A binder for this site on a Uma2 family endonuclease from Bacteroidota faces a mixed chemical problem. The surface is built from loops, strands and a little helix, and it sets aromatic and aliphatic side chains beside charged ones and exposed backbone. The binder must cover the greasy parts without stranding polar groups away from water.

Target sequence: MSVSVKILPNYTYDDYVHWEGQWEVIDGVPYAMSPAAVPKHQRIAVSISSAFNFQLKECKKCTVYQPIDYVTEDNTILQPDMLIVCEEITKKYLDFPPTLVLEILSPATALKDRHTKYDIYESQGIKYYLIIDPEAEQIEIYEVNMKTKKYELKGHGDSFRYKFLLENCQALIDFSEIW

Starting binder, 71 residues with two helices: RRPYSKRWRRFYALADEFNALNDVDDEVEDELEEAEDDGDDDLAEDLEEIIEELQDLMEIIDKMMKKAVSR

Modelled complex:
Amino acid sequence: MSVSVKILPNYTYDDYVHWEGQWEVIDGVPYAMSPAAVPKHQRIAVSISSAFNFQLKECKKCTVYQPIDYVTEDNTILQPDMLIVCEEITKKYLDFPPTLVLEILSPATALKDRHTKYDIYESQGIKYYLIIDPEAEQIEIYEVNMKTKKYELKGHGDSFRYKFLLENCQALIDFSEIW
Amino acid sequence: RRPYSKRWRRFYALADEFNALNDVDDEVEDELEEAEDDGDDDLAEDLEEIIEELQDLMEIIDKMMKKAVSR
């Protein structure tokens, strides 16, 4: 049957490190990042990162990161819009699950953020996955259920407060202030 | 965030095209599954032909991508 085999690229981190530009690789398939995010995306990214960083300023274990390489497998390299990592990173990239990842939707990424990356982050056991929709001004907070290993929607809206438990630290975020 | 050289702009464009075709292929494969479930053999055959053409084009683009990034 001539349609039974699909040929897909299988690029790895060893390939990726030589590339120019901004990229993600998912199961070997490269995805080019947009040359420039729209201003609202960038403003929200700064606002949310600043809010978390302020709340965690006395936290010695957990650090807020803007996009860095998160390598989940040889052929999967992600750059979440924000990460919180509660263990020391000793390599040039993150190769173990962060405690929290956050994606800010764009038209080009919305499907991947809601489906493919959701499944990846869930499978990695990342405690919190936040999806921010700038156009709808909506936030979704997924938290992993340690018994089922599945994400459960724990927060949803545009102007609520949520307390994140990050190791022995906490961050109380008021989402009404990020827009 | 733009690729800095002509080689990487070409790779960027090819990767975008590959991914656009792959998204369409995924959608057509979903339609094929529905046609098979419905027993619509004529539609299923047409969708299989479309999938074959999409995957042939994706293979060509994949080879061009590999060439663009090779030294």

Nothing here is measured in a lab: the structures are computed, and each effect is judged from the predicted interface. Every mutant is built on the best design so far and compared with it.

## Mutant 1: position 18

The binder bearing Phe18Tyr is predicted to hold the target less well than the starting design. Binder Phe18, in the first helix, rests against target Leu8, Pro9 and Val29, and with tyrosine the model finds no reliable placement. The added hydroxyl plausibly lacks a partner in this nonpolar patch.

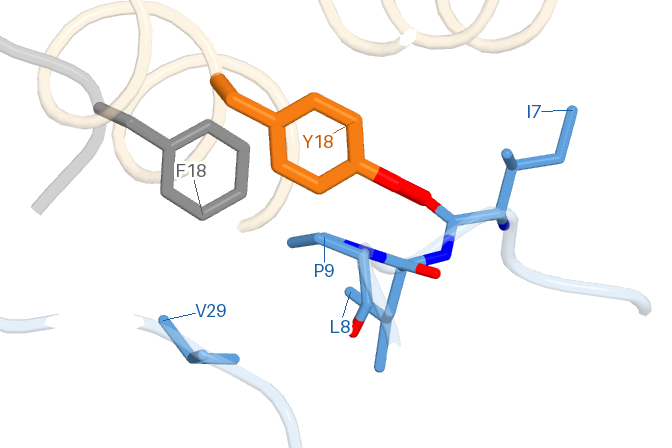
Phe18Tyr beside target Ile7, Leu8, Pro9 and Val29, with the old side chain gray, the new one orange and target residues blue. In every panel, a dashed line is a polar contact in that particular model; the text counts only contacts that most of the models share.

## Mutant 2: position 69

Checked in silico, Val69Phe looks like a downgrade. Binder Val69, near the end of the second helix, only grazes target Tyr11 and Trp19. A ring might seem a natural partner for these aromatics, but the complex becomes uncertain, perhaps for lack of room.

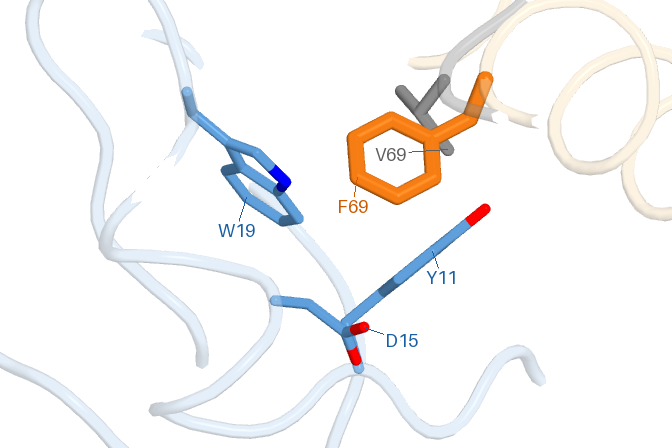
Val69Phe near target Tyr11, Asp15 and Trp19.

## Mutant 3: position 26

Modeled next is Asp26Pro, which appears to impair binding. Binder Asp26 forms a salt bridge with target Lys6, and the mutant has no dependable pose. Proline removes the charge and tends to disrupt helices, so either effect could be responsible.

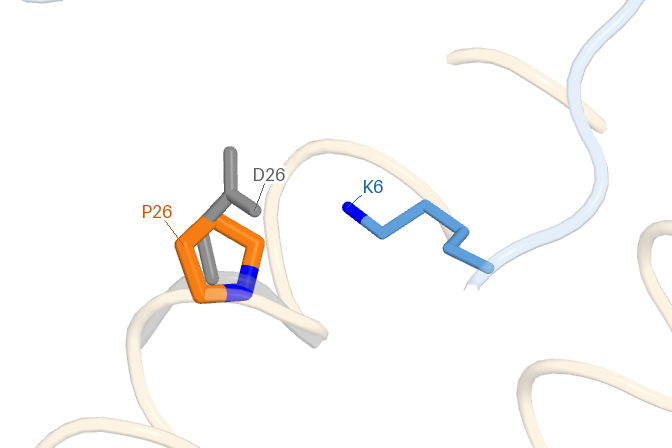
Asp26Pro beside target Lys6.

## Mutant 4: position 22

With Asn22Leu, the binder is expected to stick better than the best design so far. Binder Asn22 hydrogen-bonds to target Lys6, whereas leucine lightly brushes target Lys6, Leu8, Val29 and Tyr31. Extending the nonpolar face one turn beyond binder Phe18 seems worth more than that bond. Leu22 is carried forward.

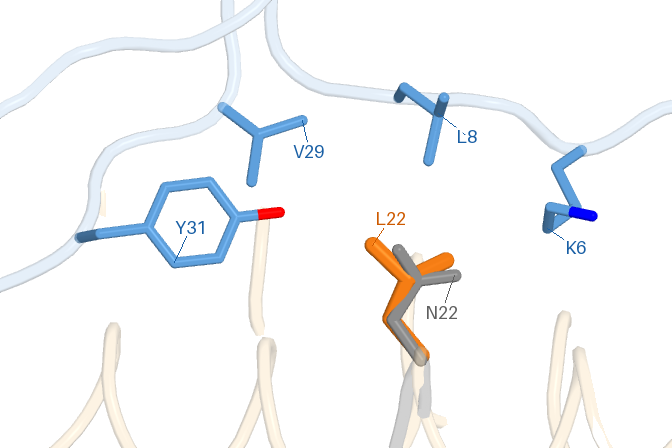
Asn22Leu among target Lys6, Leu8, Val29 and Tyr31.

## Mutant 5: position 11

In computation, Phe11Tyr comes out as a large downgrade. Binder Phe11 nestles among target Tyr11, Trp19, Trp23 and Pro30, and tyrosine leaves the binding arrangement unresolved. This cluster of rings probably has neither the space nor a partner for a hydroxyl.

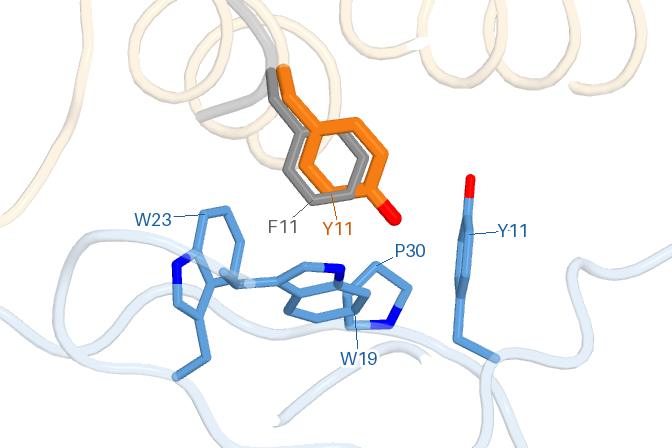
Phe11Tyr, overlaid on the earlier design's pose, with target Tyr11, Trp19, Trp23 and Pro30.

## Mutant 6: positions 4, 18, 29 and 32

The model of Tyr4Arg + Phe18Asp + Glu29Asp + Leu32Arg suggests severely impaired binding. Beforehand, binder Tyr4 lies against target Glu20 and Gly21, binder Glu29 pairs with target Lys6, and binder Leu32 has no consistent partner. No credible complex remains. Putting a charge into the greasy seat of binder Phe18 is an obvious suspect, but the combination cannot assign blame.

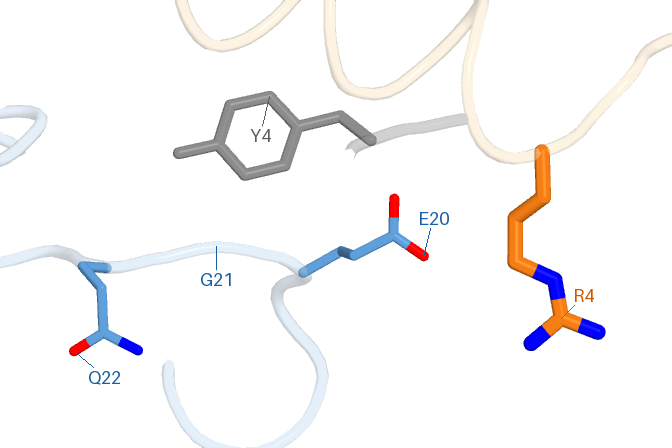
Tyr4Arg, overlaid on the earlier design's pose, near target Glu20, Gly21 and Gln22.

## Mutant 7: position 65

The binder bearing Met65Tyr is predicted to bind far worse than the best design so far. Binder Met65 reaches from the second helix to target Pro30, and the mutant cannot be placed with confidence. A flexible chain may fit where a broad, rigid ring cannot.

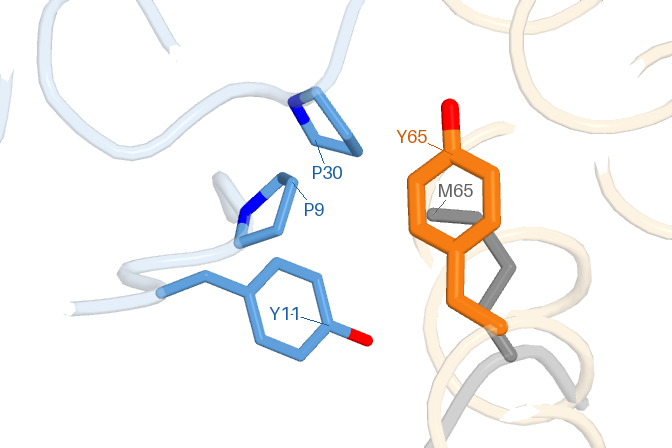
Met65Tyr near target Pro9, Tyr11 and Pro30.

## Mutant 8: position 36

Tested computationally, Glu36Lys looks like a wash. Neither side chain at this position in the binder's first helix keeps hold of the target, which probably explains why reversing the charge matters so little. Glu36 stays.

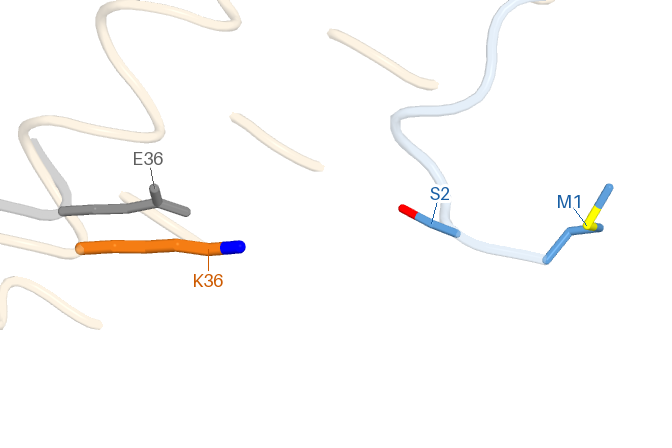
Glu36Lys with target Met1 and Ser2.

## Mutant 9: positions 3, 18, 25 and 59

Here the model is Pro3His + Phe18Tyr + Asp25Gln + Glu59Gln, and binding appears greatly weakened. Binder Pro3 and Glu59 only skim target Glu20 and Ile7, respectively, while binder Asp25 forms a salt bridge with target Lys6. The mutant has no trustworthy pose. Phe18Tyr is already unfavorable alone, and neutralizing Asp25 may add to the cost.

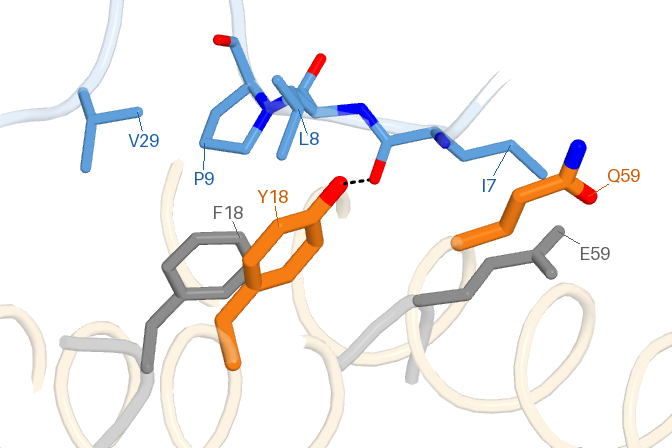
Phe18Tyr and Glu59Gln beside target Ile7, Leu8, Pro9 and Val29.

## Mutant 10: position 19

Carrying Asn19Ala, the binder is predicted to grip better than the best design so far. Binder Asn19 hydrogen-bonds to the backbone of target Pro30 and leans on target Tyr31, and alanine keeps only the latter contact. The contacts alone do not explain the gain, though alanine favors helices and is cheaper to bury. Ala19 is kept.

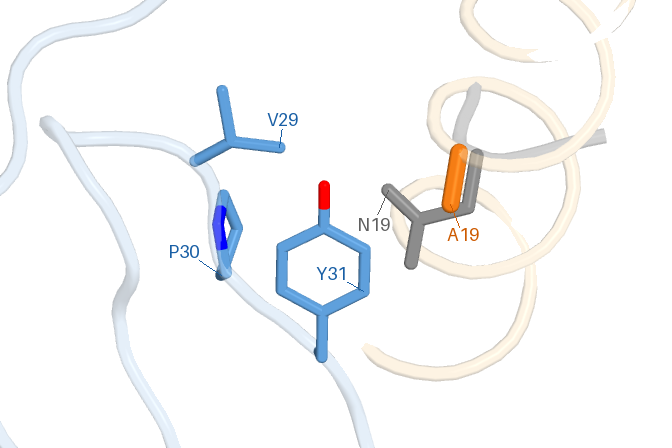
Asn19Ala beside target Val29, Pro30 and Tyr31.

## Mutant 11: position 15

Checked in silico, Ala15Met looks like a major downgrade. Binder Ala15 sits against target Trp23, and methionine yields no convincing complex. The first helix probably passes so close to the tryptophan that only a small side chain fits.

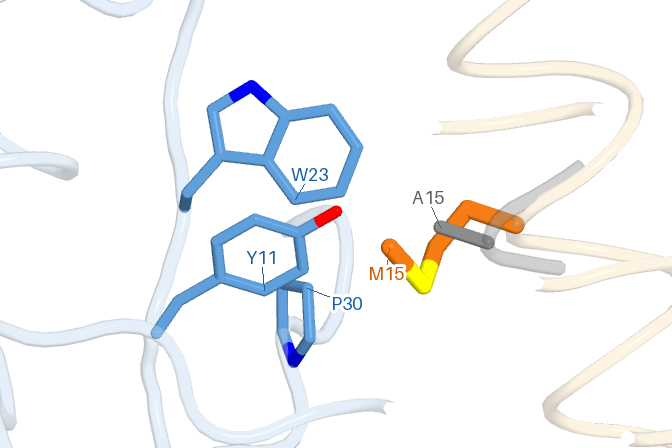
Ala15Met near target Tyr11, Trp23 and Pro30.

## Mutant 12: positions 12, 18, 22 and 58

Modeling Tyr12Ala + Phe18Ile + Leu22Ile + Met58Glu points to much poorer binding. Binder Tyr12 covers target Trp23 and Ala32, binder Leu22 meets target Lys6 and Val29, and binder Met58 grazes target Lys6 and Leu8. With these and Phe18 all altered, the placement becomes unreliable. Lost nonpolar coverage is a likely cause, though no single replacement is isolated.

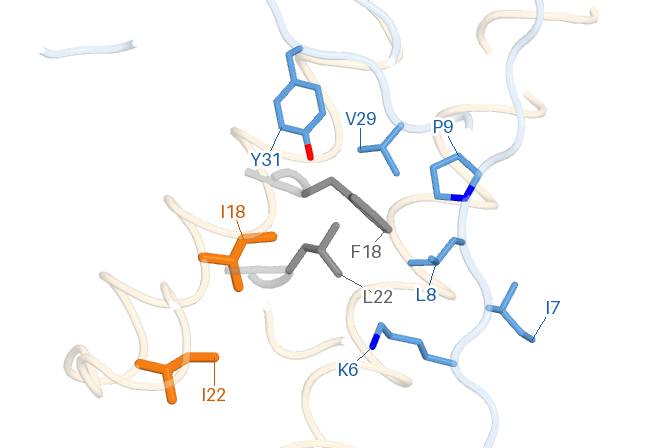
Phe18Ile and Leu22Ile, overlaid on the earlier design's pose, with target Lys6, Leu8, Pro9 and Val29.

## Mutant 13: position 18

The binder with Phe18Ile alone is expected to stick far worse than the best design so far. Isoleucine is nonpolar, yet no clear pose replaces the phenylalanine's fit against target Leu8, Pro9 and Val29. Taken with the tyrosine result, this suggests that the patch needs both the shape of a ring and a nonpolar tip.

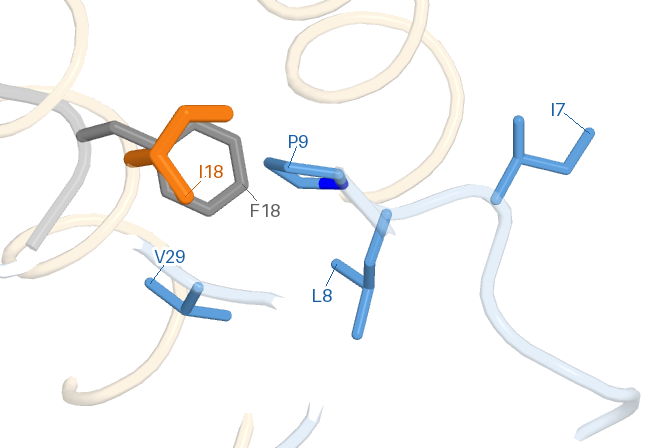
Phe18Ile beside target Ile7, Leu8, Pro9 and Val29.

## Mutant 14: position 59

By computation, Glu59Lys is about an even trade. Binder Glu59 hardly reaches target Ile7, whereas lysine settles against it, and binder Gln55 gains a hydrogen bond to target Ser4. Extra contacts evidently need not improve the prediction, and the replacement is not adopted.

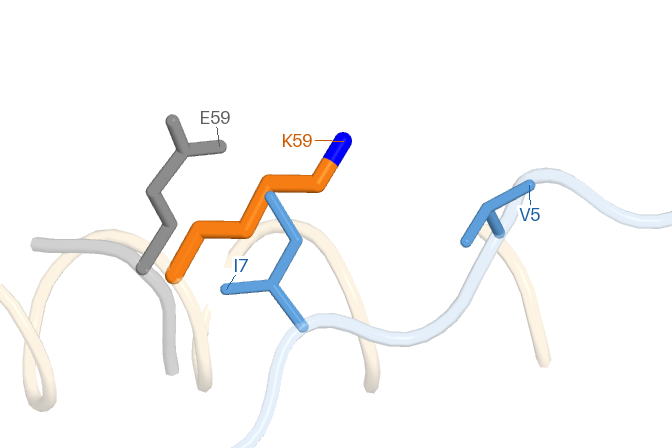
Glu59Lys near target Val5 and Ile7.

## Mutant 15: position 12

Modeled in this case is Tyr12Arg, and it appears to enhance binding. Like the tyrosine, binder Arg12 lies on target Trp23 and Ala32, and it adds a hydrogen bond to the backbone of target Met33. Meanwhile, binder Met65 shifts from target Pro30 to Pro9. Arginine may suit this spot because its long chain and flat, charged end can lie along an aromatic ring. The new bond does not persist in later models, so it is an uncertain explanation. Arg12 is carried forward.

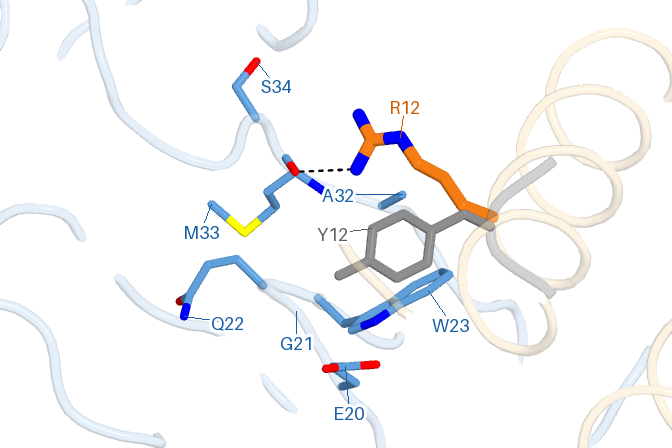
Tyr12Arg near target Trp23, Ala32 and Met33.

## Mutant 16: positions 5, 8, 55 and 59

The binder bearing Ser5His + Trp8Met + Gln55Arg + Glu59Ser is predicted to hold on better than the best design so far. Binder His5 keeps one kind of hydrogen bond that serine makes to target Glu20, loses the backbone one, and rests against that residue. Binder Met8 retains the tryptophan's contacts with target Trp19 and Glu20 and also reaches target Trp23.

In the second helix, binder Arg55 bonds to the backbone of target Ser4. Like the glutamine, it lies along target Lys6, though this now brings like charges together. Binder Ser59 still only skims target Ile7.

Elsewhere, binder Tyr4 bonds to the backbone of target His18, and binder Leu22 and Ile51 gain target Leu8 and Val3, respectively. Contacts with target Gly21 and, from binder Met65, with target Pro9 are lost. All four replacements are kept, and none can be credited separately.

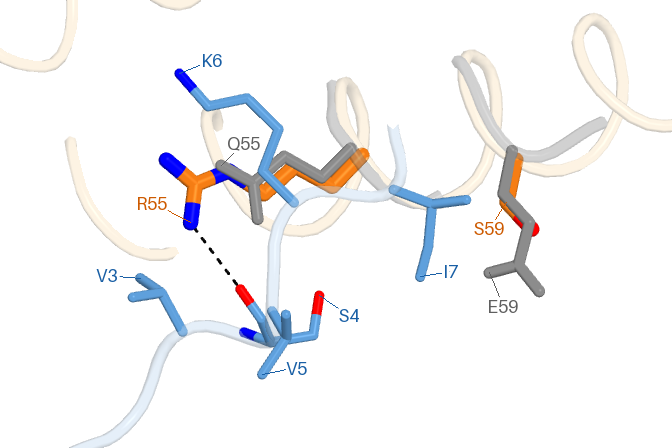
Gln55Arg and Glu59Ser along target Val3, Ser4, Val5, Lys6 and Ile7.

## Mutant 17: positions 5, 12, 18 and 22

In silico, His5Tyr + Arg12Ile + Phe18Tyr + Leu22Asp looks like a steep downgrade. The replaced binder residues engage target Glu20, Trp23 and the patch around Leu8 and Val29, and the mutant has no settled pose. An aspartate might pair with target Lys6, but together with Tyr18 it makes a greasy face polar, which may contribute to the loss.

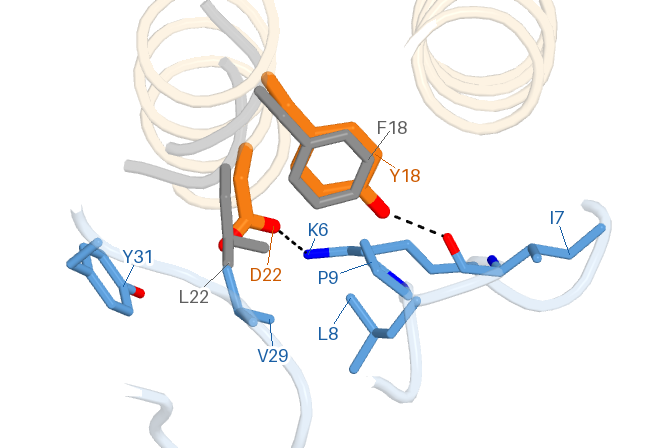
Phe18Tyr and Leu22Asp beside target Lys6, Leu8, Pro9 and Val29.

## What this target wants

The best design overall is mutant 16, which combines Ser5His + Trp8Met + Tyr12Arg + Asn19Ala + Asn22Leu + Gln55Arg + Glu59Ser. Its interface is modeled with confidence, and it is predicted to bind far better than the starting design.

Final binder: RRPYHKRMRRFRALADEFAALLDVDDEVEDELEEAEDDGDDDLAEDLEEIIEELRDLMSIIDKMMKKAVSR

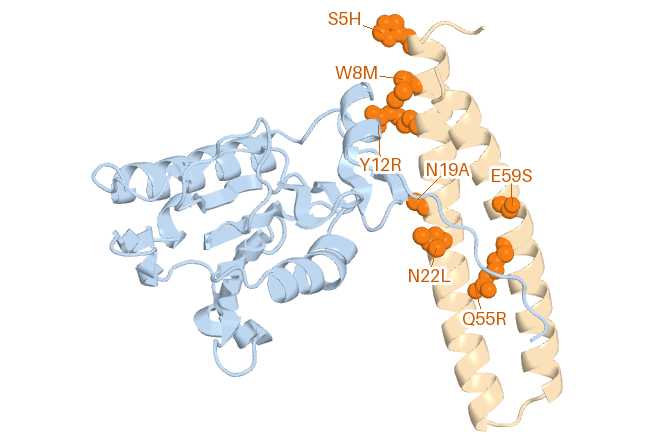
The whole final complex, with the target pale blue, the binder pale orange and side chains that differ from the start as orange spheres.

The predictions favor a closely fitted, largely nonpolar face on the binder's first helix. Binder Phe11 belongs in the cluster around target Trp19 and Trp23, and binder Phe18 and Leu22 on the patch around target Leu8 and Val29. Small alanines suit binder positions 15 and 19, and arginine at 12 suits target Trp23.

Around this core, the favored design holds target Lys6 with binder Asp25, Asp26 and Glu29, and target Glu20 with binder Tyr4, His5 and Met8. In the second helix, binder Glu48, Ile51, Glu52 and Arg55 follow the target's N-terminal loop, while binder Met65 and Val69 border the aromatic cluster. Many of these positions are never varied alone, so their requirements are less certain. Binder positions 36 and 59 tolerate charge reversal.

The predictions disfavor a hydroxyl on either core phenylalanine, isoleucine at binder position 18, proline at 26, and the bulkier side chains tried at 15, 65 and 69.